Editing a minibinder against phosphoenolpyruvate protein kinase

The target is phosphoenolpyruvate protein kinase from Pseudomonadota.

Target sequence: MTRSGTWQLHRRSIKIALLVGTLLAAINYGDKILTGSMLATDWIKLILTYFVPYAVATYSAWSTLKTK

Starting binder sequence: SELAAMKADIEANEVSRASRFLEVPATEPEVSPPTLRAQLTQINRDQKDHLKEQRVRIKRVLRGAPKLARLIVKLFNAAIDLLDEEIEDLQN

Co-folded model of the target and the binder:
Amino acid sequence: MTRSGTWQLHRRSIKIALLVGTLLAAINYGDKILTGSMLATDWIKLILTYFVPYAVATYSAWSTLKTK
Amino acid sequence: SELAAMKADIEANEVSRASRFLEVPATEPEVSPPTLRAQLTQINRDQKDHLKEQRVRIKRVLRGAPKLARLIVKLFNAAIDLLDEEIEDLQN
Repeated sequence: MTRSGTWQLHRRSIKIALLVGTLLAAINYGDKILTGSMLATDWIKLILTYFVPYAVATYSAWSTLKTK
Repeated sequence: SELAAMKADIEANEVSRASRFLEVPATEPEVSPPTLRAQLTQINRDQKDHLKEQRVRIKRVLRGAPKLARLIVKLFNAAIDLLDEEIEDLQN
């Protein structure tokens, strides 16, 4: 039964996305968020800061399940 | 300033990583599983190296705020450890 292992890999993917995204977003956009000077392109970049690490981690976890 | 340099490098790394990740789906899925895992491994390793560099830089930037610096470094260490685990799984 691999359900426990799949859940752990999924949780790791979420942790990576949140942790990496939050760290990079705080450095890049923290001041703009606090001062309210975020542009529309900054919001798009913020979303990408979280989405890309999540997608990479999910594909990585999925690939390890598919191949062995 | 060093903070400005960090912001520029983070944006460049984000663009580079997104670009490389989009290239992975452009190849045939499951044509070569070891090639897919090799590409993902390299993306994860590059991100880990990037975080290690930013960890050093943020320590310098936050020299005047040691409590905040310790918290941020702890979070960087946790992120690096998670990436190491992912890289290990990709190589198995």

Every structure and every effect on binding described here comes from computation, not experiment.

1. For the E11V+L83S variant, predicted affinity falls sharply relative to the starting binder, which remains the working design. Binder E11 forms a salt bridge with target K45, which valine cannot do, while binder L83 only grazes target I16. The variant has no reliable bound model, so the lost charge pair is only a plausible cause.

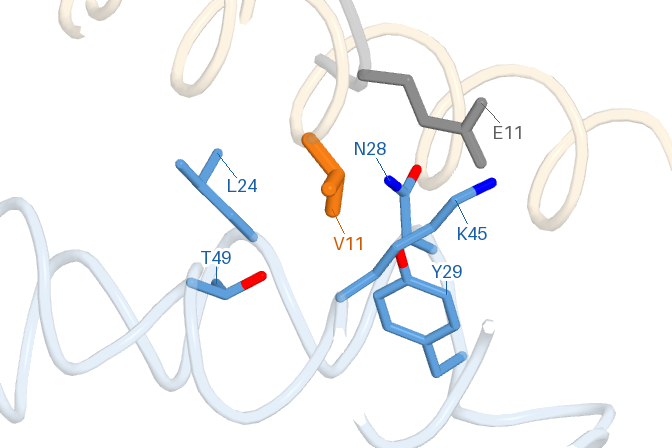
E11V overlaid on the earlier pose near target N28, Y29 and K45, with the old side chain gray, the new one orange and target residues blue. Dashes in these pictures mark polar contacts in a single prediction; a bond that most other predictions lack is treated as absent in the text.

2. The E14H+I43L+E86Q variant's affinity is estimated to be close to that of the working design, which is kept. Binder H14 still lies against target L48 and T49 but loses glutamate's hydrogen bonds, and binder L43 loosens the contact with target V56. Binder Q86 gives up a salt bridge to target R12 and rests on target A57 and S60. The lost polar bonds appear dispensable or compensated.

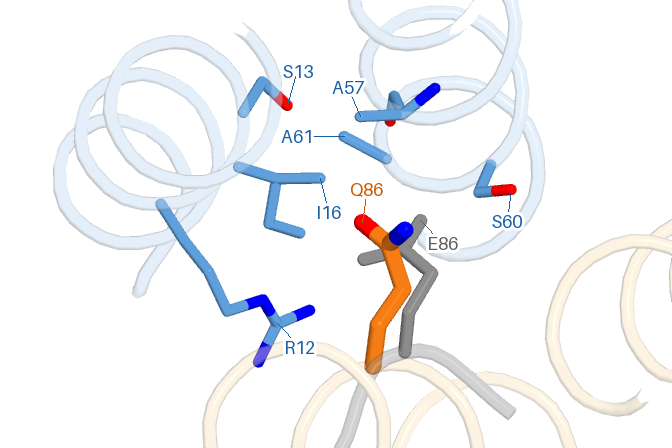
E86Q beside target R12, I16, A57 and S60.

3. Given E14L+E86Q, the variant is expected to surpass the working design in binding the target. Binder Q86 behaves as before, while binder L14 keeps target L48 and T49 and also reaches V52. This largely nonpolar patch probably suits leucine better than glutamate or histidine, although retaining binder I43 also distinguishes this variant from the previous one. Both edits are carried forward.

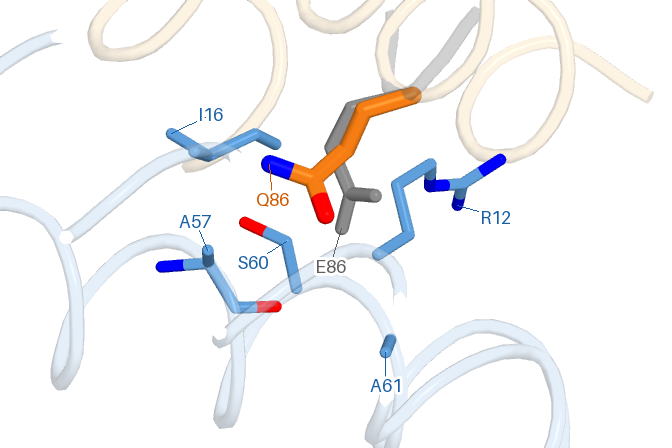
E86Q among target R12, A57, S60 and A61.

4. L36H+A78E+L83I, compared with the working design, is predicted to preserve affinity. Binder H36 exchanges packing against target Y59 and S63 for a hydrogen bond to that serine. Binder E78 settles against target L19, and binder I83 meets target I16 as leucine does. Gains and losses seem to balance, and the edits are not adopted.

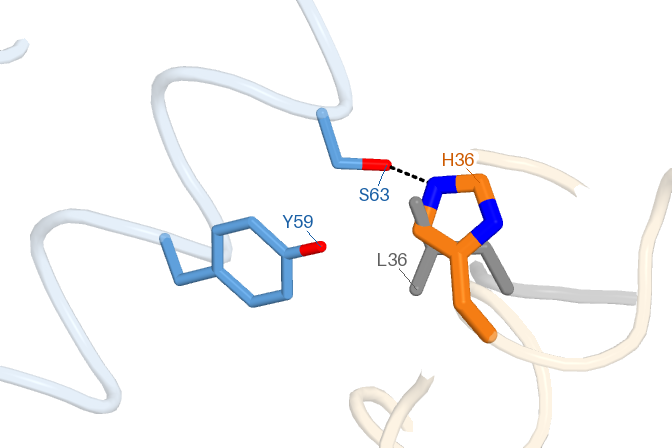
L36H next to target Y59 and S63.

5. For L3M+K7E+F21V, predicted affinity falls far below that of the working design, and no dependable complex emerges. Binder K7 pairs with target D31, so glutamate would plausibly turn attraction into repulsion. The other edits shrink binder F21, which covers target A55, V56 and Y59, and replace binder L3, which just brushes target I27. Their effects cannot be separated.

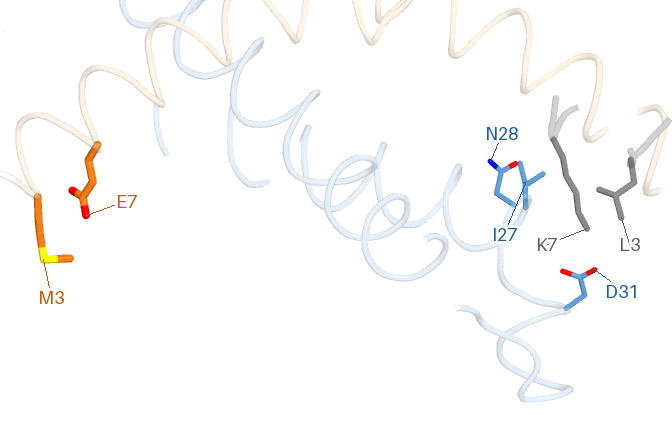
K7E and L3M overlaid on the earlier pose near target I27, N28 and D31.

6. The F21H+E88A variant's affinity is estimated to be far lower than that of the working design. Its placement on the target is uncertain. Because binder E88 has no lasting target contact, suspicion falls on binder H21, whose polar ring may suit the hydrophobic surface of target A55, V56 and Y59 poorly.

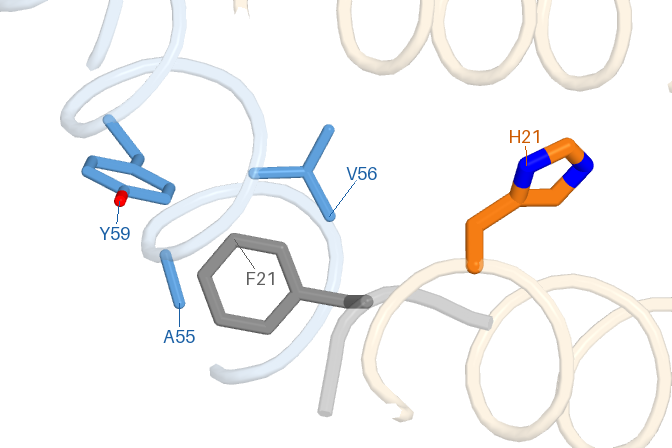
F21H overlaid on the earlier pose beside target A55, V56 and Y59.

7. Given I10F+A78V+L90T, the variant is expected to fall far short of the working design in binding. Binder I10 fits against target L24, I27 and N28, where phenylalanine may be too bulky. Threonine could also weaken binder L90's packing against target S60 and T64, whereas binder A78 hardly reaches target L19. Without a trustworthy bound model, these explanations remain tentative.

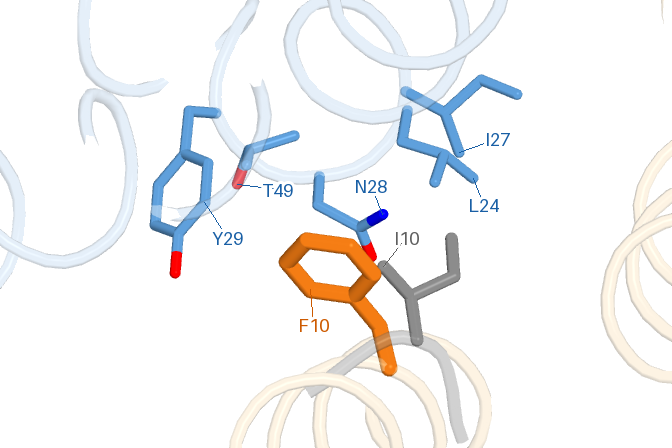
I10F near target L24, I27 and N28.

8. Q86V+L90H is predicted to reduce affinity compared with the working design. Binder V86 loses glutamine's hold on target A57 and S60 and only skims R12 and I16. Binder H90 keeps target S60 but loses T64. Thinner packing at the end of the binder's third helix probably accounts for the decline.

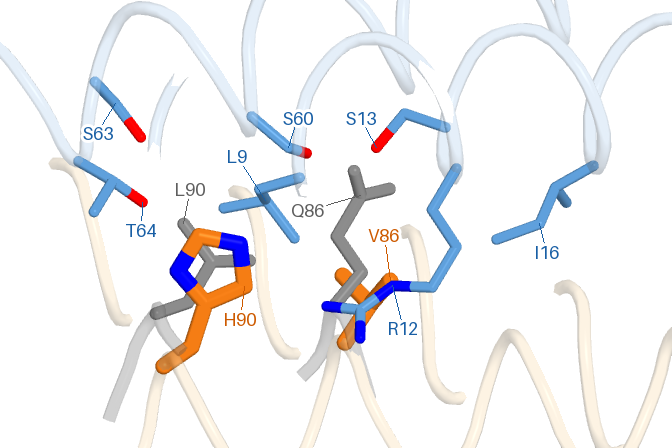
Q86V and L90H with target R12, I16, S60 and T64.

9. For I10N+F21L+E28A, predicted affinity rises relative to the working design. Binder N10 gives up packing against target L24 and I27 but hydrogen-bonds to target N28, as the backbone of binder K7 now does too. Binder L21 retains phenylalanine's partners, and binder position 28 has no stable target contact either way. Satisfying the amide of target N28 is a plausible benefit, though no edit is isolated. All three are carried forward.

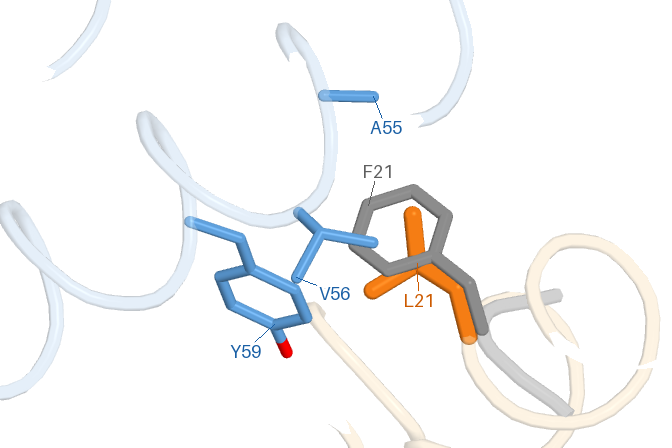
F21L against target A55, V56 and Y59.

10. The L14D+P25W+L90Y variant's affinity is estimated to be much lower than that of the working design. Binder D14 hydrogen-bonds to target T49 but loses V52, placing a short, charged side chain on a mostly nonpolar patch. That may outweigh the new packing of binder W25 against target Y59 and binder Y90 against target L9 and A61. These large rings may also displace neighbors, since binder L21 loses target Y59 and binder Q86 loses target S60.

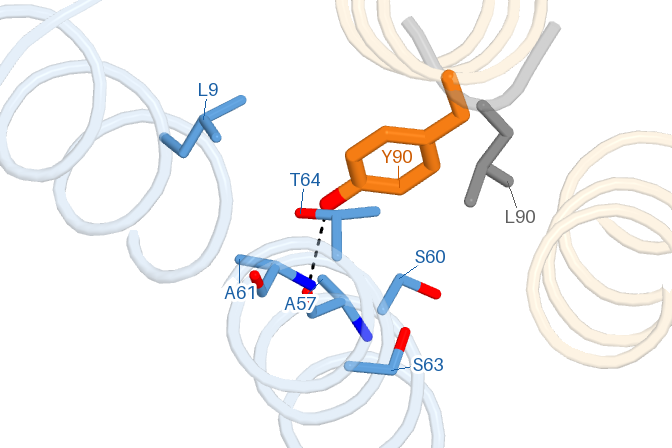
L90Y among target L9, S60, A61 and T64.

11. Given L21V+A26I+L36I, the variant is expected to roughly equal the working design in binding. Binder V21 loses target A55, binder I36 retains only a faint touch on target S63, and binder I26 finds no steady partner. New packing by binder R17 and L51 may compensate. The edits are not kept, but valine's acceptability here makes K7E a stronger suspect in variant 5.

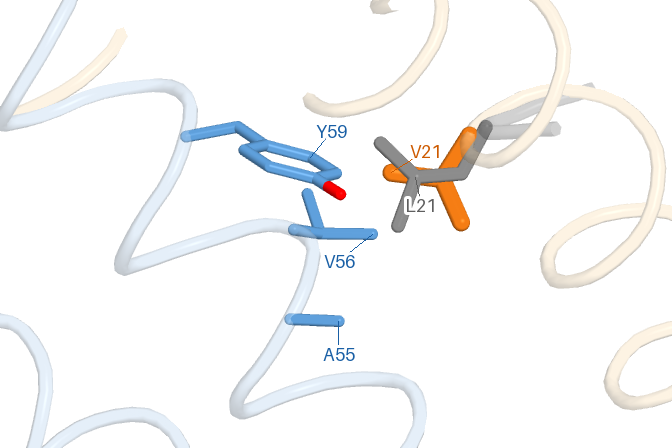
L21V beside target A55, V56 and Y59.

12. For L40S+H50M+A79V, computed affinity drops steeply relative to the working design. Binder S40 trades leucine's packing against target Y59 for a hydrogen bond to target S63, probably a poor exchange for covering an aromatic ring. Binder M50 loses a marginal contact with target L24, while binder V79 stays on target L19. Contacts along the binder's first helix also disappear.

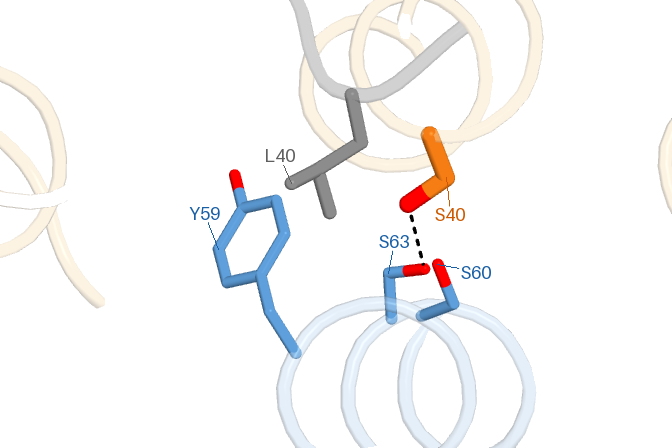
L40S near target Y59, S60 and S63.

13. The K7I+E11Y+Q86F variant's affinity is estimated to be far below that of the working design. Binder I7 loses the salt bridge to target D31 and the backbone hydrogen bond to target N28. Binder Y11 replaces the salt bridge to target K45 with packing and a hydrogen bond to target Y29, while binder F86 gains target I16 and A61 but loses R12. Added packing apparently cannot replace the charge pairs, consistent with variants 1 and 5.

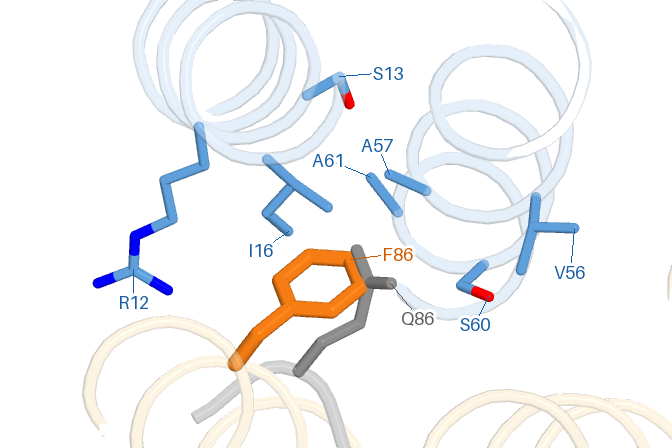
Q86F among target I16, A57, S60 and A61.

14. Given L40F+A78G+L90R, the variant is expected to bind far more weakly than the working design. The new contacts do not explain this: binder F40 extends onto target S60 and S63, and binder R90 hydrogen-bonds to target S60, S63 and T64. Binder G78 may destabilize its helix, since glycine favors flexibility, and binder K7, A18 and V24 each lose an interaction.

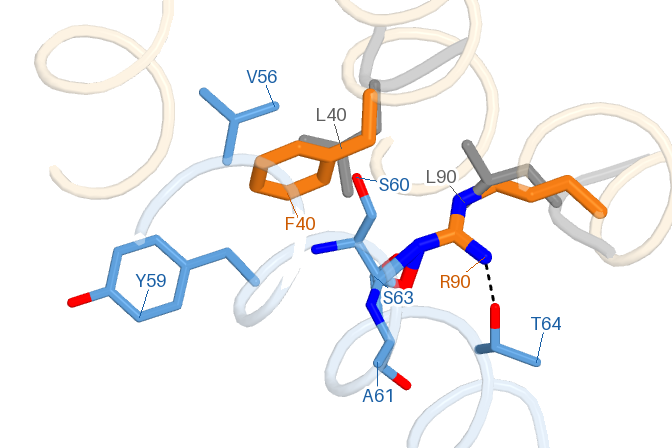
L90R and L40F with target Y59, S60, S63 and T64.

15. R37E+E85H, compared with the working design, is predicted to reduce affinity. Binder E37 keeps a hydrogen bond to target T67 despite the charge reversal. Binder H85 largely withdraws from target R12, so losing a negative charge beside that arginine may matter, as may contacts lost by binder K7, P33 and L36.

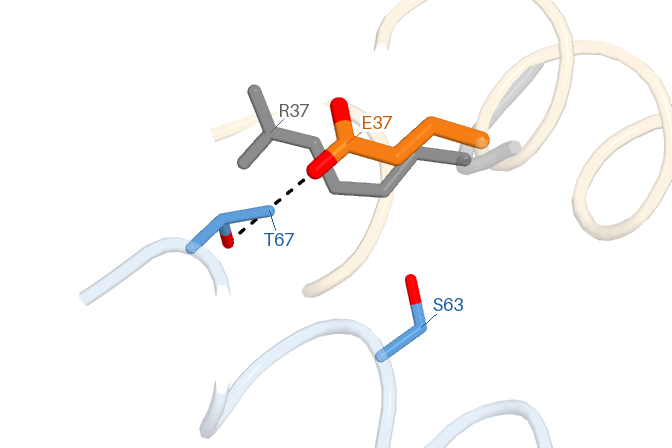
R37E beside target S63 and T67.

16. For P25V+Q47E+L83I, predicted affinity rises greatly relative to the working design. Binder V25 rests against target Y59, which proline scarcely reaches, and removing proline may also relax the first helix. Binder E47 only grazes target V20 and L24, while binder I83 stays on target I16, as in the neutral variant 4. Binder L51 gains target V20, and binder R37 adds a hydrogen bond to the backbone of target T67. No single edit can take the credit, and all three are kept.

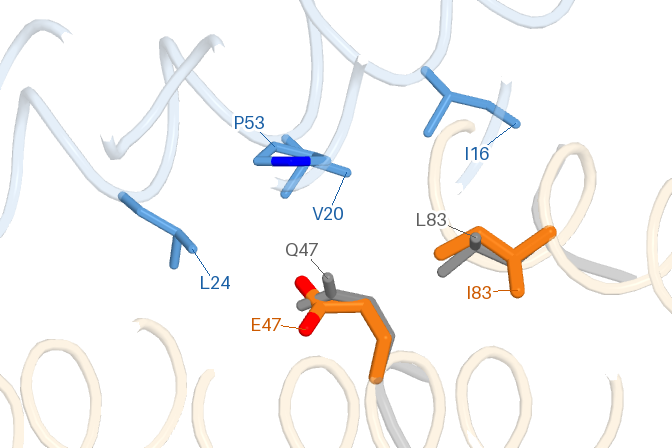
L83I and Q47E near target I16, V20, L24 and P53.

Variant 16 is the best design overall and is predicted to bind far better than the start. It carries I10N+E14L+F21L+P25V+E28A+Q47E+L83I+E86Q.

Final binder sequence: SELAAMKADNEANLVSRASRLLEVVATAPEVSPPTLRAQLTQINRDEKDHLKEQRVRIKRVLRGAPKLARLIVKLFNAAIDLIDEQIEDLQN

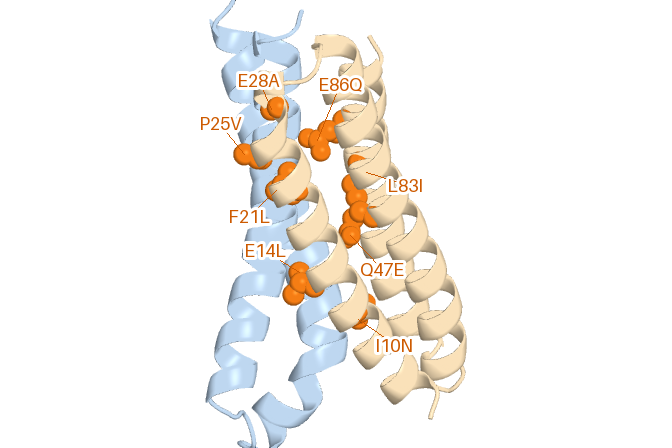
The final complex, with the target pale blue, the binder pale orange and side chains that differ from the start as orange spheres.

The predictions favor medium-sized nonpolar side chains along this target's helices: binder L14 on target L48, T49 and V52, binder L21, V25 and L40 around target Y59, and binder L90 on target S60 and T64. Binder L75, F76, A79, L82 and I83 cover the strip formed by target I16, L19 and L23.

They also favor polar residues with matching partners: binder K7 and E11 opposite target D31 and K45, binder N10 at target N28, and binder E85 and D89 near target R12. Neutral glutamine suffices at binder position 86.

Because the edits come in groups, the cautions are inferences. The predictions argue against removing the charges at binder positions 7 and 11, placing aspartate at 14, histidine at 21 or glycine at 78, and replacing leucine at 40 or 90. Extra contacts from bulky side chains deserve particular doubt when established ones disappear alongside them.